Nanobody variants against a KTSC domain-containing protein

The target is KTSC domain-containing protein, shown here as a sequence that may be one domain of it: MDRIRIKSNDLKSVGYDESMQTLEIEFHHGGVYQYFGVPKKIYDGLMKSVLSHGQYHTRYIKNRYRHEKSL
The binder is a nanobody, and its starting sequence is: DVQLVESGGGLVQAGGSLRVSCAASGRTSSIFIMGWFRQAPGKEREFVAAIDELEGETYYADSVKGRFTISRDSAKNTVYLQMNSLKPEDTAVYYCAAGDRFVMPEDFSEEYVDYWGQGTQVTVSS

The predicted pose of the binder on its target:
Amino acid sequence: MDRIRIKSNDLKSVGYDESMQTLEIEFHHGGVYQYFGVPKKIYDGLMKSVLSHGQYHTRYIKNRYRHEKSL
Amino acid sequence: DVQLVESGGGLVQAGGSLRVSCAASGRTSSIFIMGWFRQAPGKEREFVAAIDELEGETYYADSVKGRFTISRDSAKNTVYLQMNSLKPEDTAVYYCAAGDRFVMPEDFSEEYVDYWGQGTQVTVSS
Repeated sequence: MDRIRIKSNDLKSVGYDESMQTLEIEFHHGGVYQYFGVPKKIYDGLMKSVLSHGQYHTRYIKNRYRHEKSL
Repeated sequence: DVQLVESGGGLVQAGGSLRVSCAASGRTSSIFIMGWFRQAPGKEREFVAAIDELEGETYYADSVKGRFTISRDSAKNTVYLQMNSLKPEDTAVYYCAAGDRFVMPEDFSEEYVDYWGQGTQVTVSS
């Protein structure tokens, strides 16, 4: 999945596939994770939030969606 | 484009109830938070209540907590403010507000408002 590098202390890059509802996050400290069943609104919120990317991820993504480590 | 249109304001006696509505139109899918602010004559506009568009979490100013309830009808892109136990100090112009960036309701301030309604007058007589 193609990812966009972002300016964040915790997240290095983020990708989203709307047709599969799959969010992919690369972390600075290693690991690439895929989150499944993620609505586009959740992804858009990650990209358009006054919260830090790490705060948003912890609150709305990390324990809300089934996920797998890809690397 | 987003337009916000308030309705439901009016004159009510102290202790009474009133419900104001805010209908959103245009690019409403870009909205992450909606809320209400109010401005009494000669005073600064102040926060009243907010509701986020992700989980529907709400937050209220201390002065209205327990008396006012904010709610949303997603199908109608409409937000409501139910105002109970009204006091003369609730007299103000009530403004609907919306933001196209996610912010937690307790942090929703004018700096995060991207769209304002024209306002609706609420007058509480004693």
Every structure and every binding outcome below is computed by a model, not measured at the bench. Residues are numbered sequentially along each chain as shown.

Problem: The template is the starting nanobody. One variant carries two substitutions, Phe32 to Ile in CDR1 and Asp100 to Gln in CDR3. In the template, Phe32 packs on the target's Lys41, Asp44 and Gly45, while Asp100 makes a salt bridge with the target's Lys48 and a backbone hydrogen bond to it. Give me a call on the pair: keep, cut, or indifferent?

Solution: Cut; binding is predicted to worsen by a large margin. The model finds no dependable placement for the variant, so there are no new contacts to read. A likely factor is charge: Gln is neutral and cannot keep the salt bridge with Lys48. The share owed to Ile32 is unknown. The template is unchanged.

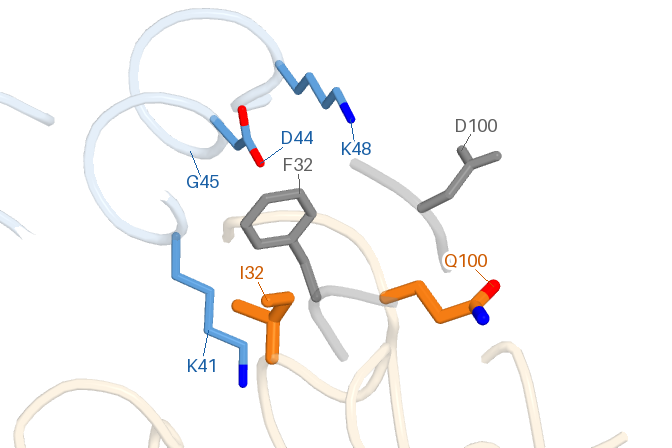
Phe32 to Ile and Asp100 to Gln, with the old side chains gray, the new ones orange and the target's Lys41, Asp44, Gly45 and Lys48 blue. Throughout, dashed lines are the polar contacts of just the one model drawn; some don't hold up in repeat predictions, and the text doesn't count them.

Problem: The next variant changes two CDR3 residues of the same template, Asp100 to Ile and Met104 to Trp. Asp100 pairs with the target's Lys48 as before. Met104 packs on Leu51, in a loop of the target, and on Arg59, in a helix. How does the double substitution change affinity for the target?

Solution: It probably lowers it, and the predicted drop is large. Once more the modelled complex is too uncertain to give contacts. Ile100 has no charge to offer Lys48, which may contribute. Trp104 is much bulkier than Met, but nothing here shows whether its size matters. The starting nanobody remains the template.

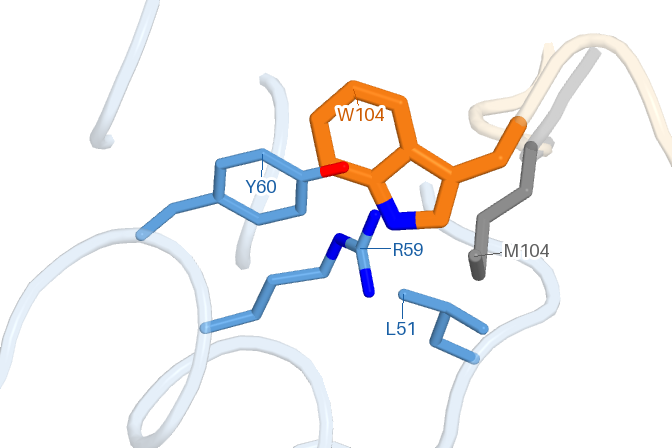
Met104 to Trp, laid onto the earlier design's pose, with the target's Leu51, Arg59 and Tyr60.

Problem: Now Leu54 to Pro in CDR2 is combined with Asp100 to Asn in CDR3. Leu54 packs on the target's Lys41, Tyr56 and Tyr60, all in helices. Asp100 holds Lys48 through its salt bridge and backbone hydrogen bond. Summarise the binding consequence of this variant for the target.

Solution: Reduced binding, with a large predicted loss. No trustworthy interface emerges from the model. Asn is close to Asp in size but carries no charge, so losing the ionic partner of Lys48 is a plausible part of the cause. Pro54 may also hurt, but the pair cannot be separated. Neither substitution is carried forward.

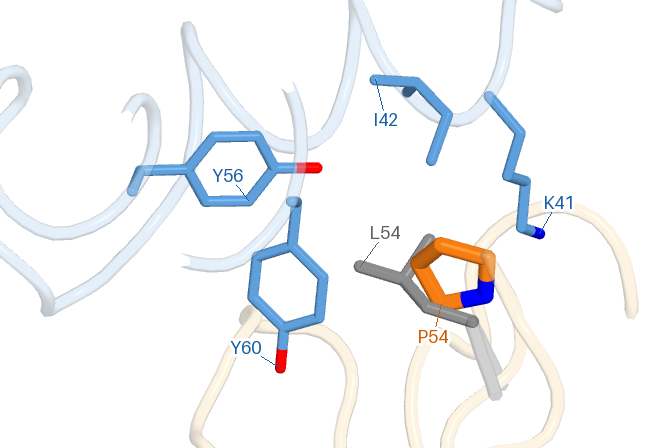
Leu54 to Pro, with the target's Lys41, Ile42, Tyr56 and Tyr60.

Problem: Two CDR3 substitutions are made together, Asp100 to Ser and Phe102 to Met. Asp100 has its usual double hold on Lys48. Phe102 packs on the target's Ser49, Leu51, Tyr56 and Tyr60, and its backbone hydrogen-bonds with Lys48, Ser49 and Val50. Keep, cut, or indifferent?

Solution: Cut; the model expects much weaker binding. It gives no reliable pose, so the fate of the Phe102 contacts is unknown. Ser is small and uncharged, and the lost salt bridge to Lys48 may again play a part. Whether Met102 helps or harms cannot be told from this variant. The template stays as it is.

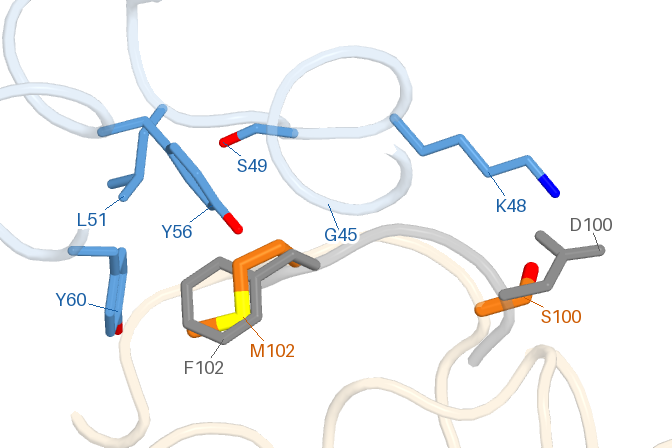
Phe102 to Met and Asp100 to Ser, with the target's Gly45, Lys48, Ser49, Leu51, Tyr56 and Tyr60.

Problem: This variant joins Glu55 to Ser in CDR2 with Val103 to Ile in CDR3. Glu55 packs on the target's Tyr60 and forms a salt bridge with Arg64, in a loop. Val103 packs on the target's Val50. How does the pair change affinity?

Solution: It probably lowers it, by a large predicted amount. The variant has no well-defined modelled interface. Ser55 is much smaller than Glu, so it likely covers less of Tyr60 and Arg64. Ile103 is a modest enlargement of a greasy side chain, and its effect cannot be isolated. Glu55 and Val103 are retained.

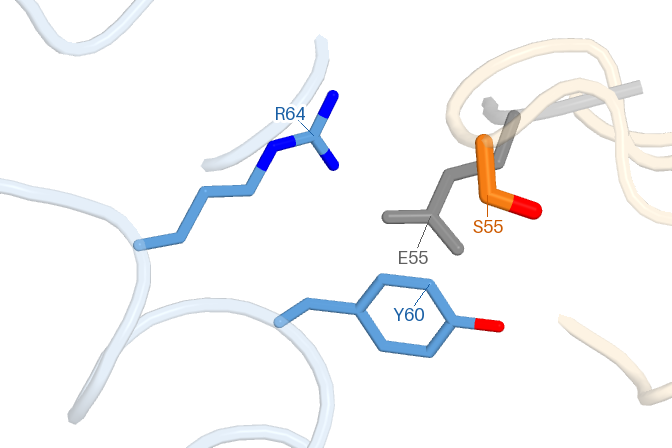
Glu55 to Ser, with the target's Tyr60 and Arg64.

Problem: Two CDR1 residues change, Ser30 to Ile and Phe32 to Ala. Ser30 lies at the edge of the interface, with only slight contact to the target's Lys41. Phe32 packs on Lys41, Asp44 and Gly45. Summarise the binding consequence for the target.

Solution: Reduced binding, and the predicted reduction is large. The model cannot settle on a pose. Ala is far smaller than Phe, so the packing against the target's helix residues is probably mostly lost. Ile30 came along with it and may contribute. The starting nanobody is still the template.

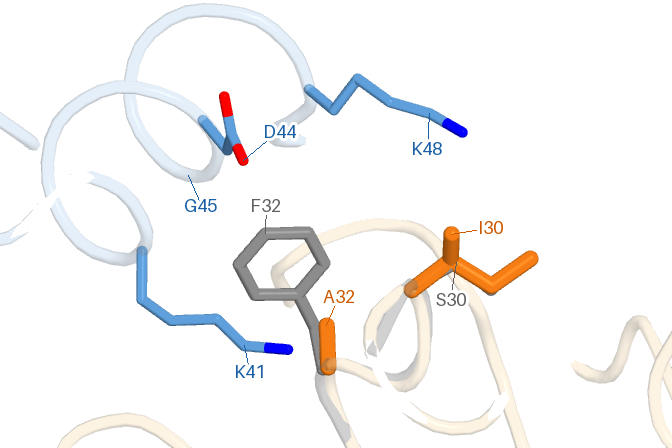
Phe32 to Ala and Ser30 to Ile, laid onto the earlier design's pose, with the target's Lys41, Asp44, Gly45 and Lys48.

Problem: In CDR3, Phe102 to Val is paired with Tyr112 to His. Phe102 packs on Ser49, Leu51, Tyr56 and Tyr60 of the target and makes backbone hydrogen bonds with Lys48, Ser49 and Val50. Tyr112 packs on the target's Val50. Give me a call: keep, cut, or indifferent?

Solution: Keep; binding is predicted to improve. Val102 packs on Gly45, Ser49, Tyr56 and Tyr60 and keeps the backbone pairing with Lys48 and Val50, but gives up Leu51 and the bond to Ser49. His112 has little contact left with Val50. Elsewhere, Glu55 adds a salt bridge with Arg59, while Leu54 loses Lys41. The smaller Val may fit better against this surface, though the pair is untested apart. Val102 and His112 join the template.

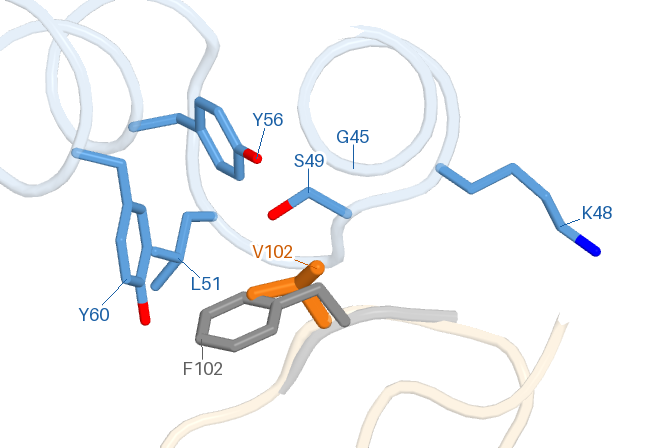
Phe102 to Val, with the target's Gly45, Lys48, Ser49, Leu51, Tyr56 and Tyr60.

Problem: From the updated template, Glu55 to Gln in CDR2 is combined with Val102 to Thr in CDR3. Glu55 now forms salt bridges with the target's Arg59 and Arg64 and packs on Tyr60 and Arg64. Val102 packs on Gly45, Ser49, Tyr56 and Tyr60, with backbone bonds to Lys48 and Val50. How does this variant change affinity?

Solution: It probably lowers it, a plain predicted loss. Gln55 keeps its packing and hydrogen-bonds to the backbone of Arg59, but both salt bridges go. Thr102 hydrogen-bonds to the backbone of Gly45 and Lys48 and keeps most of Val's other contacts. Added hydrogen bonds evidently do not compensate in the model; placing a polar group where Val sat may be part of the cost. Glu55 and Val102 stay.

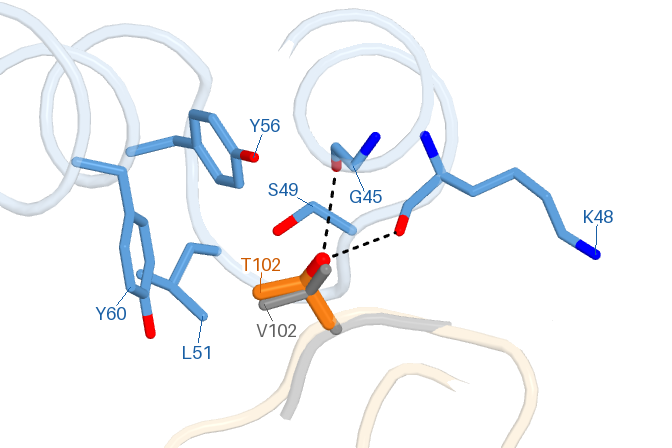
Val102 to Thr, with the target's Gly45, Lys48, Ser49, Leu51, Tyr56 and Tyr60.

Problem: Two residues become Ile: Glu55 in CDR2 and Met104 in CDR3. Glu55 has salt bridges with the target's Arg59 and Arg64 and packs on Tyr60 and Arg64. Met104 packs on Leu51 and Arg59. Summarise the binding consequence for the target.

Solution: Enhanced binding, by the model's prediction. Ile55 gives up both salt bridges yet still packs on Tyr60 and Arg64. Ile104 keeps Leu51 and Arg59. The neighbouring Leu54 gains packing on Lys41 and Ile42. A greasy residue at 55 probably suits the ring of Tyr60, but the two changes share the credit. The template now carries Ile55 and Ile104 as well as Val102 and His112.

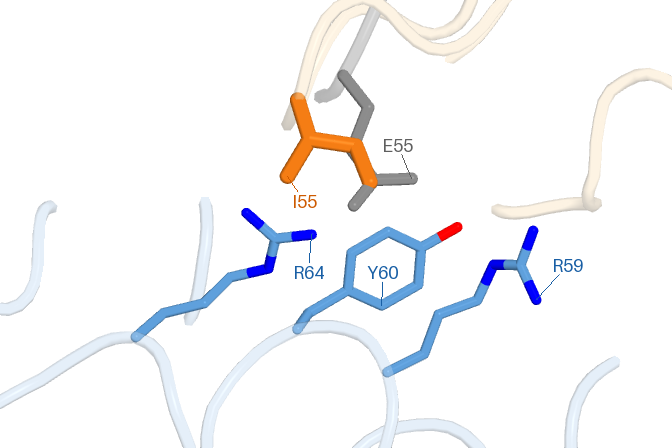
Glu55 to Ile, with the target's Arg59, Tyr60 and Arg64.

Problem: Ser29 to Trp in CDR1 meets Arg101 to Asp in CDR3. Ser29 gives a backbone hydrogen bond to the target's Lys41. Arg101 packs on Lys48 and Val50, in the target's loop. Keep, cut, or indifferent?

Solution: Cut; a large loss of binding is predicted. Trp29 retains the backbone bond to Lys41, but Asp101 has only marginal contact with Lys48. Nearby, Val102 loses its backbone bonds with Lys48 and Val50, and Val103 no longer packs on Val50. The shorter Asp likely cannot cover the loop as Arg does, though Trp29 is not cleared of blame. The template is unchanged.

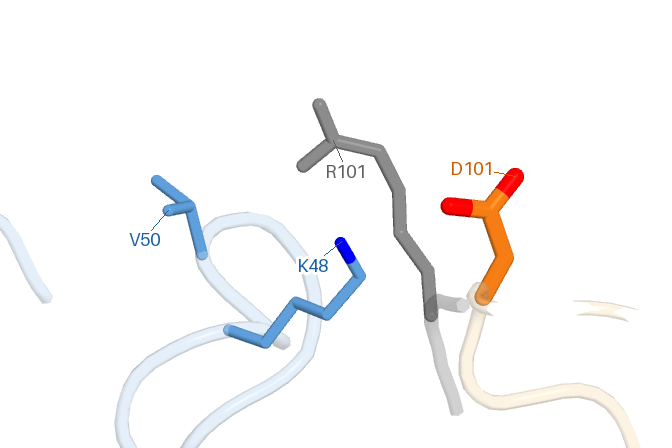
Arg101 to Asp, with the target's Lys48 and Val50.

Problem: Two CDR3 substitutions come together, Asp100 to Tyr and Ile104 to Leu. Asp100 has a salt bridge and a backbone hydrogen bond to the target's Lys48. Ile104 packs on Leu51 and Arg59. How does the pair change affinity for the target?

Solution: It probably lowers it, by a plain predicted margin. Tyr100 leaves only slight contact with Lys48, losing both bonds. Leu104 packs on the same two residues as Ile. The missing negative charge opposite Lys48 is the likelier reason, but the contacts cannot rule out a cost from Leu. Asp100 and Ile104 remain.

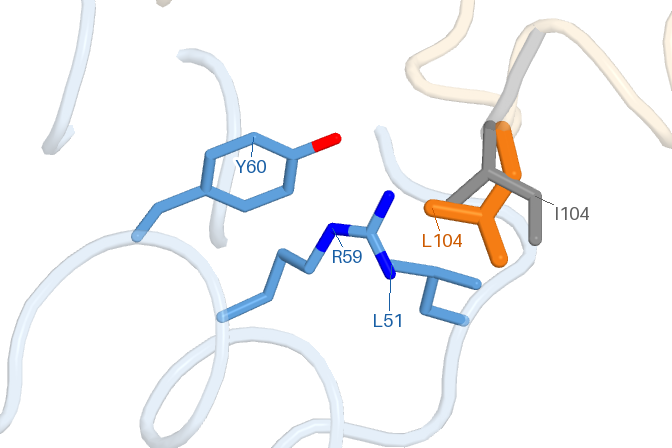
Ile104 to Leu, with the target's Leu51, Arg59 and Tyr60.

Problem: Asp100 to Tyr appears again, this time with Ile31 to Gln in CDR1. Ile31 makes a backbone hydrogen bond to the target's Lys41, and Asp100 keeps its double hold on Lys48. Summarise the binding consequence for the target.

Solution: Reduced binding, with a large predicted drop. The modelled complex offers no pose worth interpreting. Loss of the charge pairing with Lys48 may contribute, as Tyr is neutral. Gln31 puts a polar side chain in place of a greasy one, but its own effect is not shown. Neither change is kept.

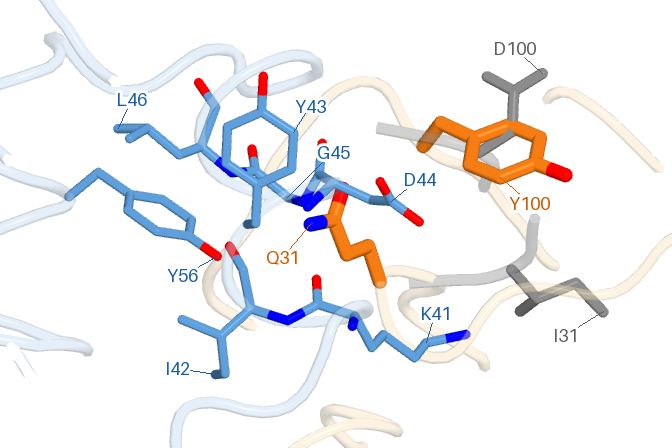
Ile31 to Gln and Asp100 to Tyr, laid onto the earlier design's pose, with the target's Lys41, Ile42, Tyr43, Asp44, Gly45, Leu46 and Tyr56.

Problem: In CDR2, Ile55 to Leu is joined by Glu57 to Tyr. Ile55 packs on the target's Tyr60 and Arg64. Glu57 forms a salt bridge with Arg59. Give me a call: keep, cut, or indifferent?

Solution: Cut; binding is predicted to worsen plainly. Leu55 touches the same residues as Ile. Tyr57 packs on Arg59 and hydrogen-bonds to Arg64, and Asp52 gains a hydrogen bond to Tyr60. Against these gains, the Glu57 salt bridge is gone and Asp100 loses its backbone bond to Lys48. Losing a negative charge beside Arg59 may outweigh the new contacts. Ile55 and Glu57 stay.

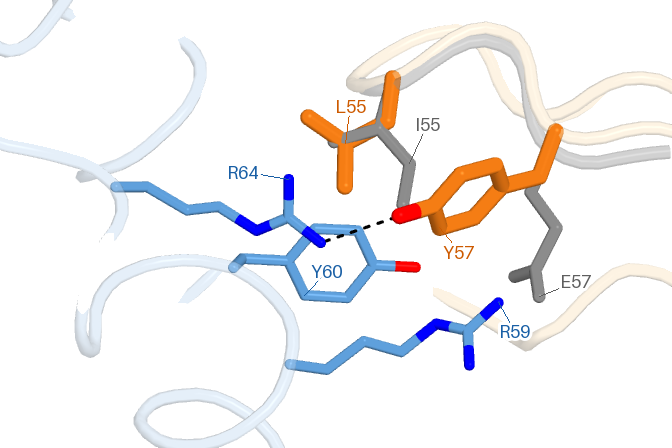
Ile55 to Leu and Glu57 to Tyr, with the target's Arg59, Tyr60 and Arg64.

Problem: Two neighbours in CDR2 change, Glu53 to Asp and Leu54 to Arg. Glu53 has only slight contact with the target's Lys41. Leu54 packs on Lys41, Ile42, Tyr56 and Tyr60. How does this variant change affinity?

Solution: It probably lowers it, and the predicted fall is large. The model yields no dependable interface. Arg54 brings a positive charge to a spot next to the target's Lys41, which is likely unfavourable. Asp53 is a small change that keeps the charge, but it was not tried alone. The template holds.

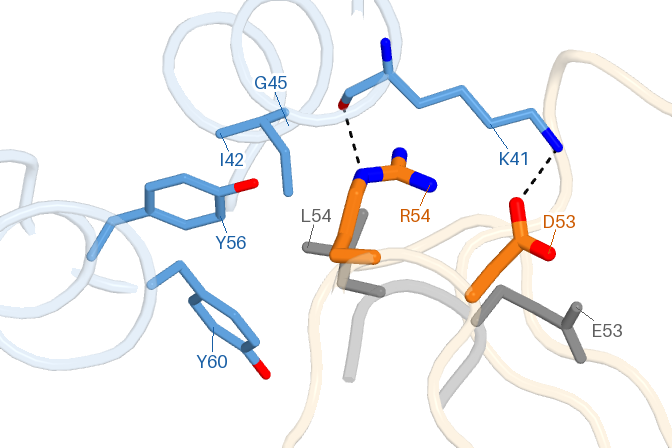
Leu54 to Arg and Glu53 to Asp, with the target's Lys41, Ile42, Gly45, Tyr56 and Tyr60.

Problem: Two aromatic residues go in, Ile55 to Phe in CDR2 and Val102 to Phe in CDR3, the latter restoring the starting residue. Ile55 packs on the target's Tyr60 and Arg64. Val102 packs on Gly45, Ser49, Tyr56 and Tyr60, with backbone bonds to Lys48 and Val50. Summarise the binding consequence for the target.

Solution: Reduced binding, by a large predicted margin. Phe55 adds Ile42 to its contacts. Phe102 regains Leu51 and the backbone bond to Ser49 but drops Gly45. Meanwhile Leu54 loses Tyr60, and Glu57 loses its salt bridge with Arg59. Two bulky rings may disturb their neighbours, though which one does so is unresolved. Ile55 and Val102 remain.

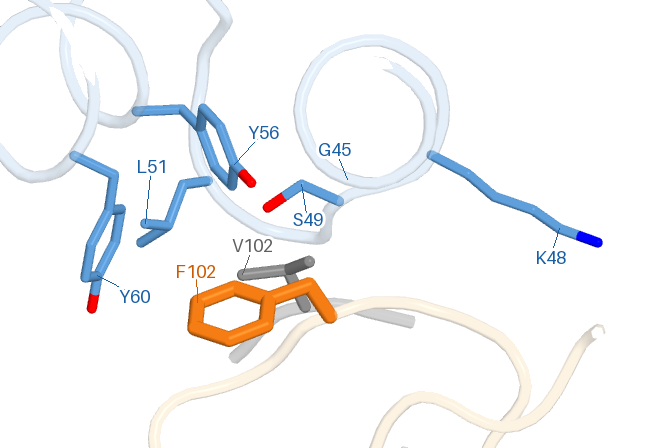
Val102 to Phe, with the target's Gly45, Lys48, Ser49, Leu51, Tyr56 and Tyr60.

Problem: Thr28 to Pro in CDR1 is combined with Val102 to Ile in CDR3. Thr28 has slight contact with the target's Lys41. Val102 packs on Gly45, Ser49, Tyr56 and Tyr60 and pairs through its backbone with Lys48 and Val50. Keep, cut, or indifferent?

Solution: Cut; the model predicts much weaker binding. Yet Pro28 sits much as Thr did, and Ile102 repeats every contact of Val. The one recorded loss is the backbone bond from Asp100 to Lys48. That seems too little to explain so large a drop, and the contacts leave the cause open. Neither substitution is adopted.

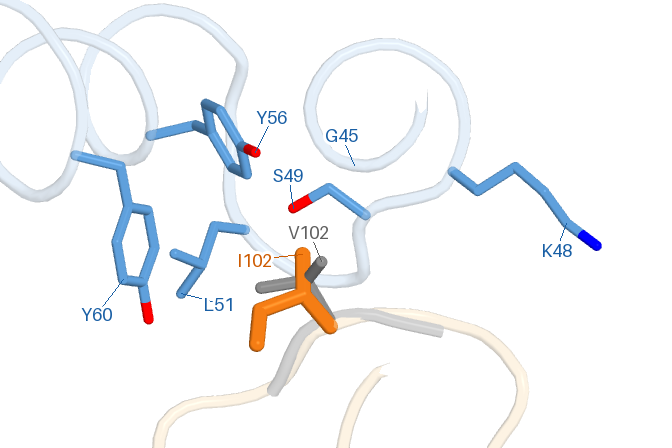
Val102 to Ile, with the target's Gly45, Lys48, Ser49, Leu51, Tyr56 and Tyr60.

The best variant overall is therefore the template with Glu55 to Ile, Phe102 to Val, Met104 to Ile and Tyr112 to His, predicted to bind far better than the starting nanobody. Its sequence is: DVQLVESGGGLVQAGGSLRVSCAASGRTSSIFIMGWFRQAPGKEREFVAAIDELIGETYYADSVKGRFTISRDSAKNTVYLQMNSLKPEDTAVYYCAAGDRVVIPEDFSEEHVDYWGQGTQVTVSS

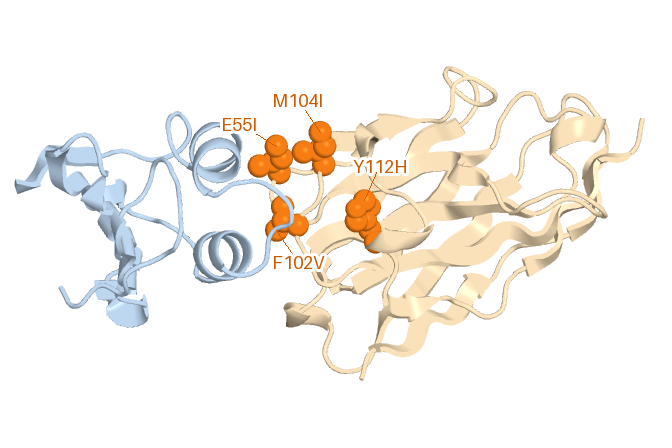
The whole final complex, with the target pale blue, the binder pale orange and the side chains that differ from the start shown as orange spheres.

What does this target want from a binder? The predictions favor an acidic residue at 100, facing the target's Lys48: every neutral replacement tried there comes out worse, though always alongside another change. They favor Val at 102, a compact greasy residue against Tyr56 and Tyr60; variants with Met, Thr, Phe or Ile there all fall short, again never alone. At 55, Ile does best over Tyr60 and Arg64, while Ser, Gln, Leu and Phe sit in weaker variants. At 104, Ile over Leu51 and Arg59 belongs to the best design, and Trp and Leu to poorer ones.

Elsewhere, the predictions favor keeping Phe32 against Lys41, Asp44 and Gly45, Leu54 against the helix residues around Tyr56, Arg101 along the Lys48 and Val50 loop, and Glu57 opposite Arg59. The things to avoid are losing the negative charge near Lys48, adding positive charge beside Lys41, and shrinking Phe32. A longer list of contacts is no guarantee either: several variants gain contacts and are still predicted to bind less well. Since the substitutions came in pairs, testing them singly would show which of these lessons stand on their own.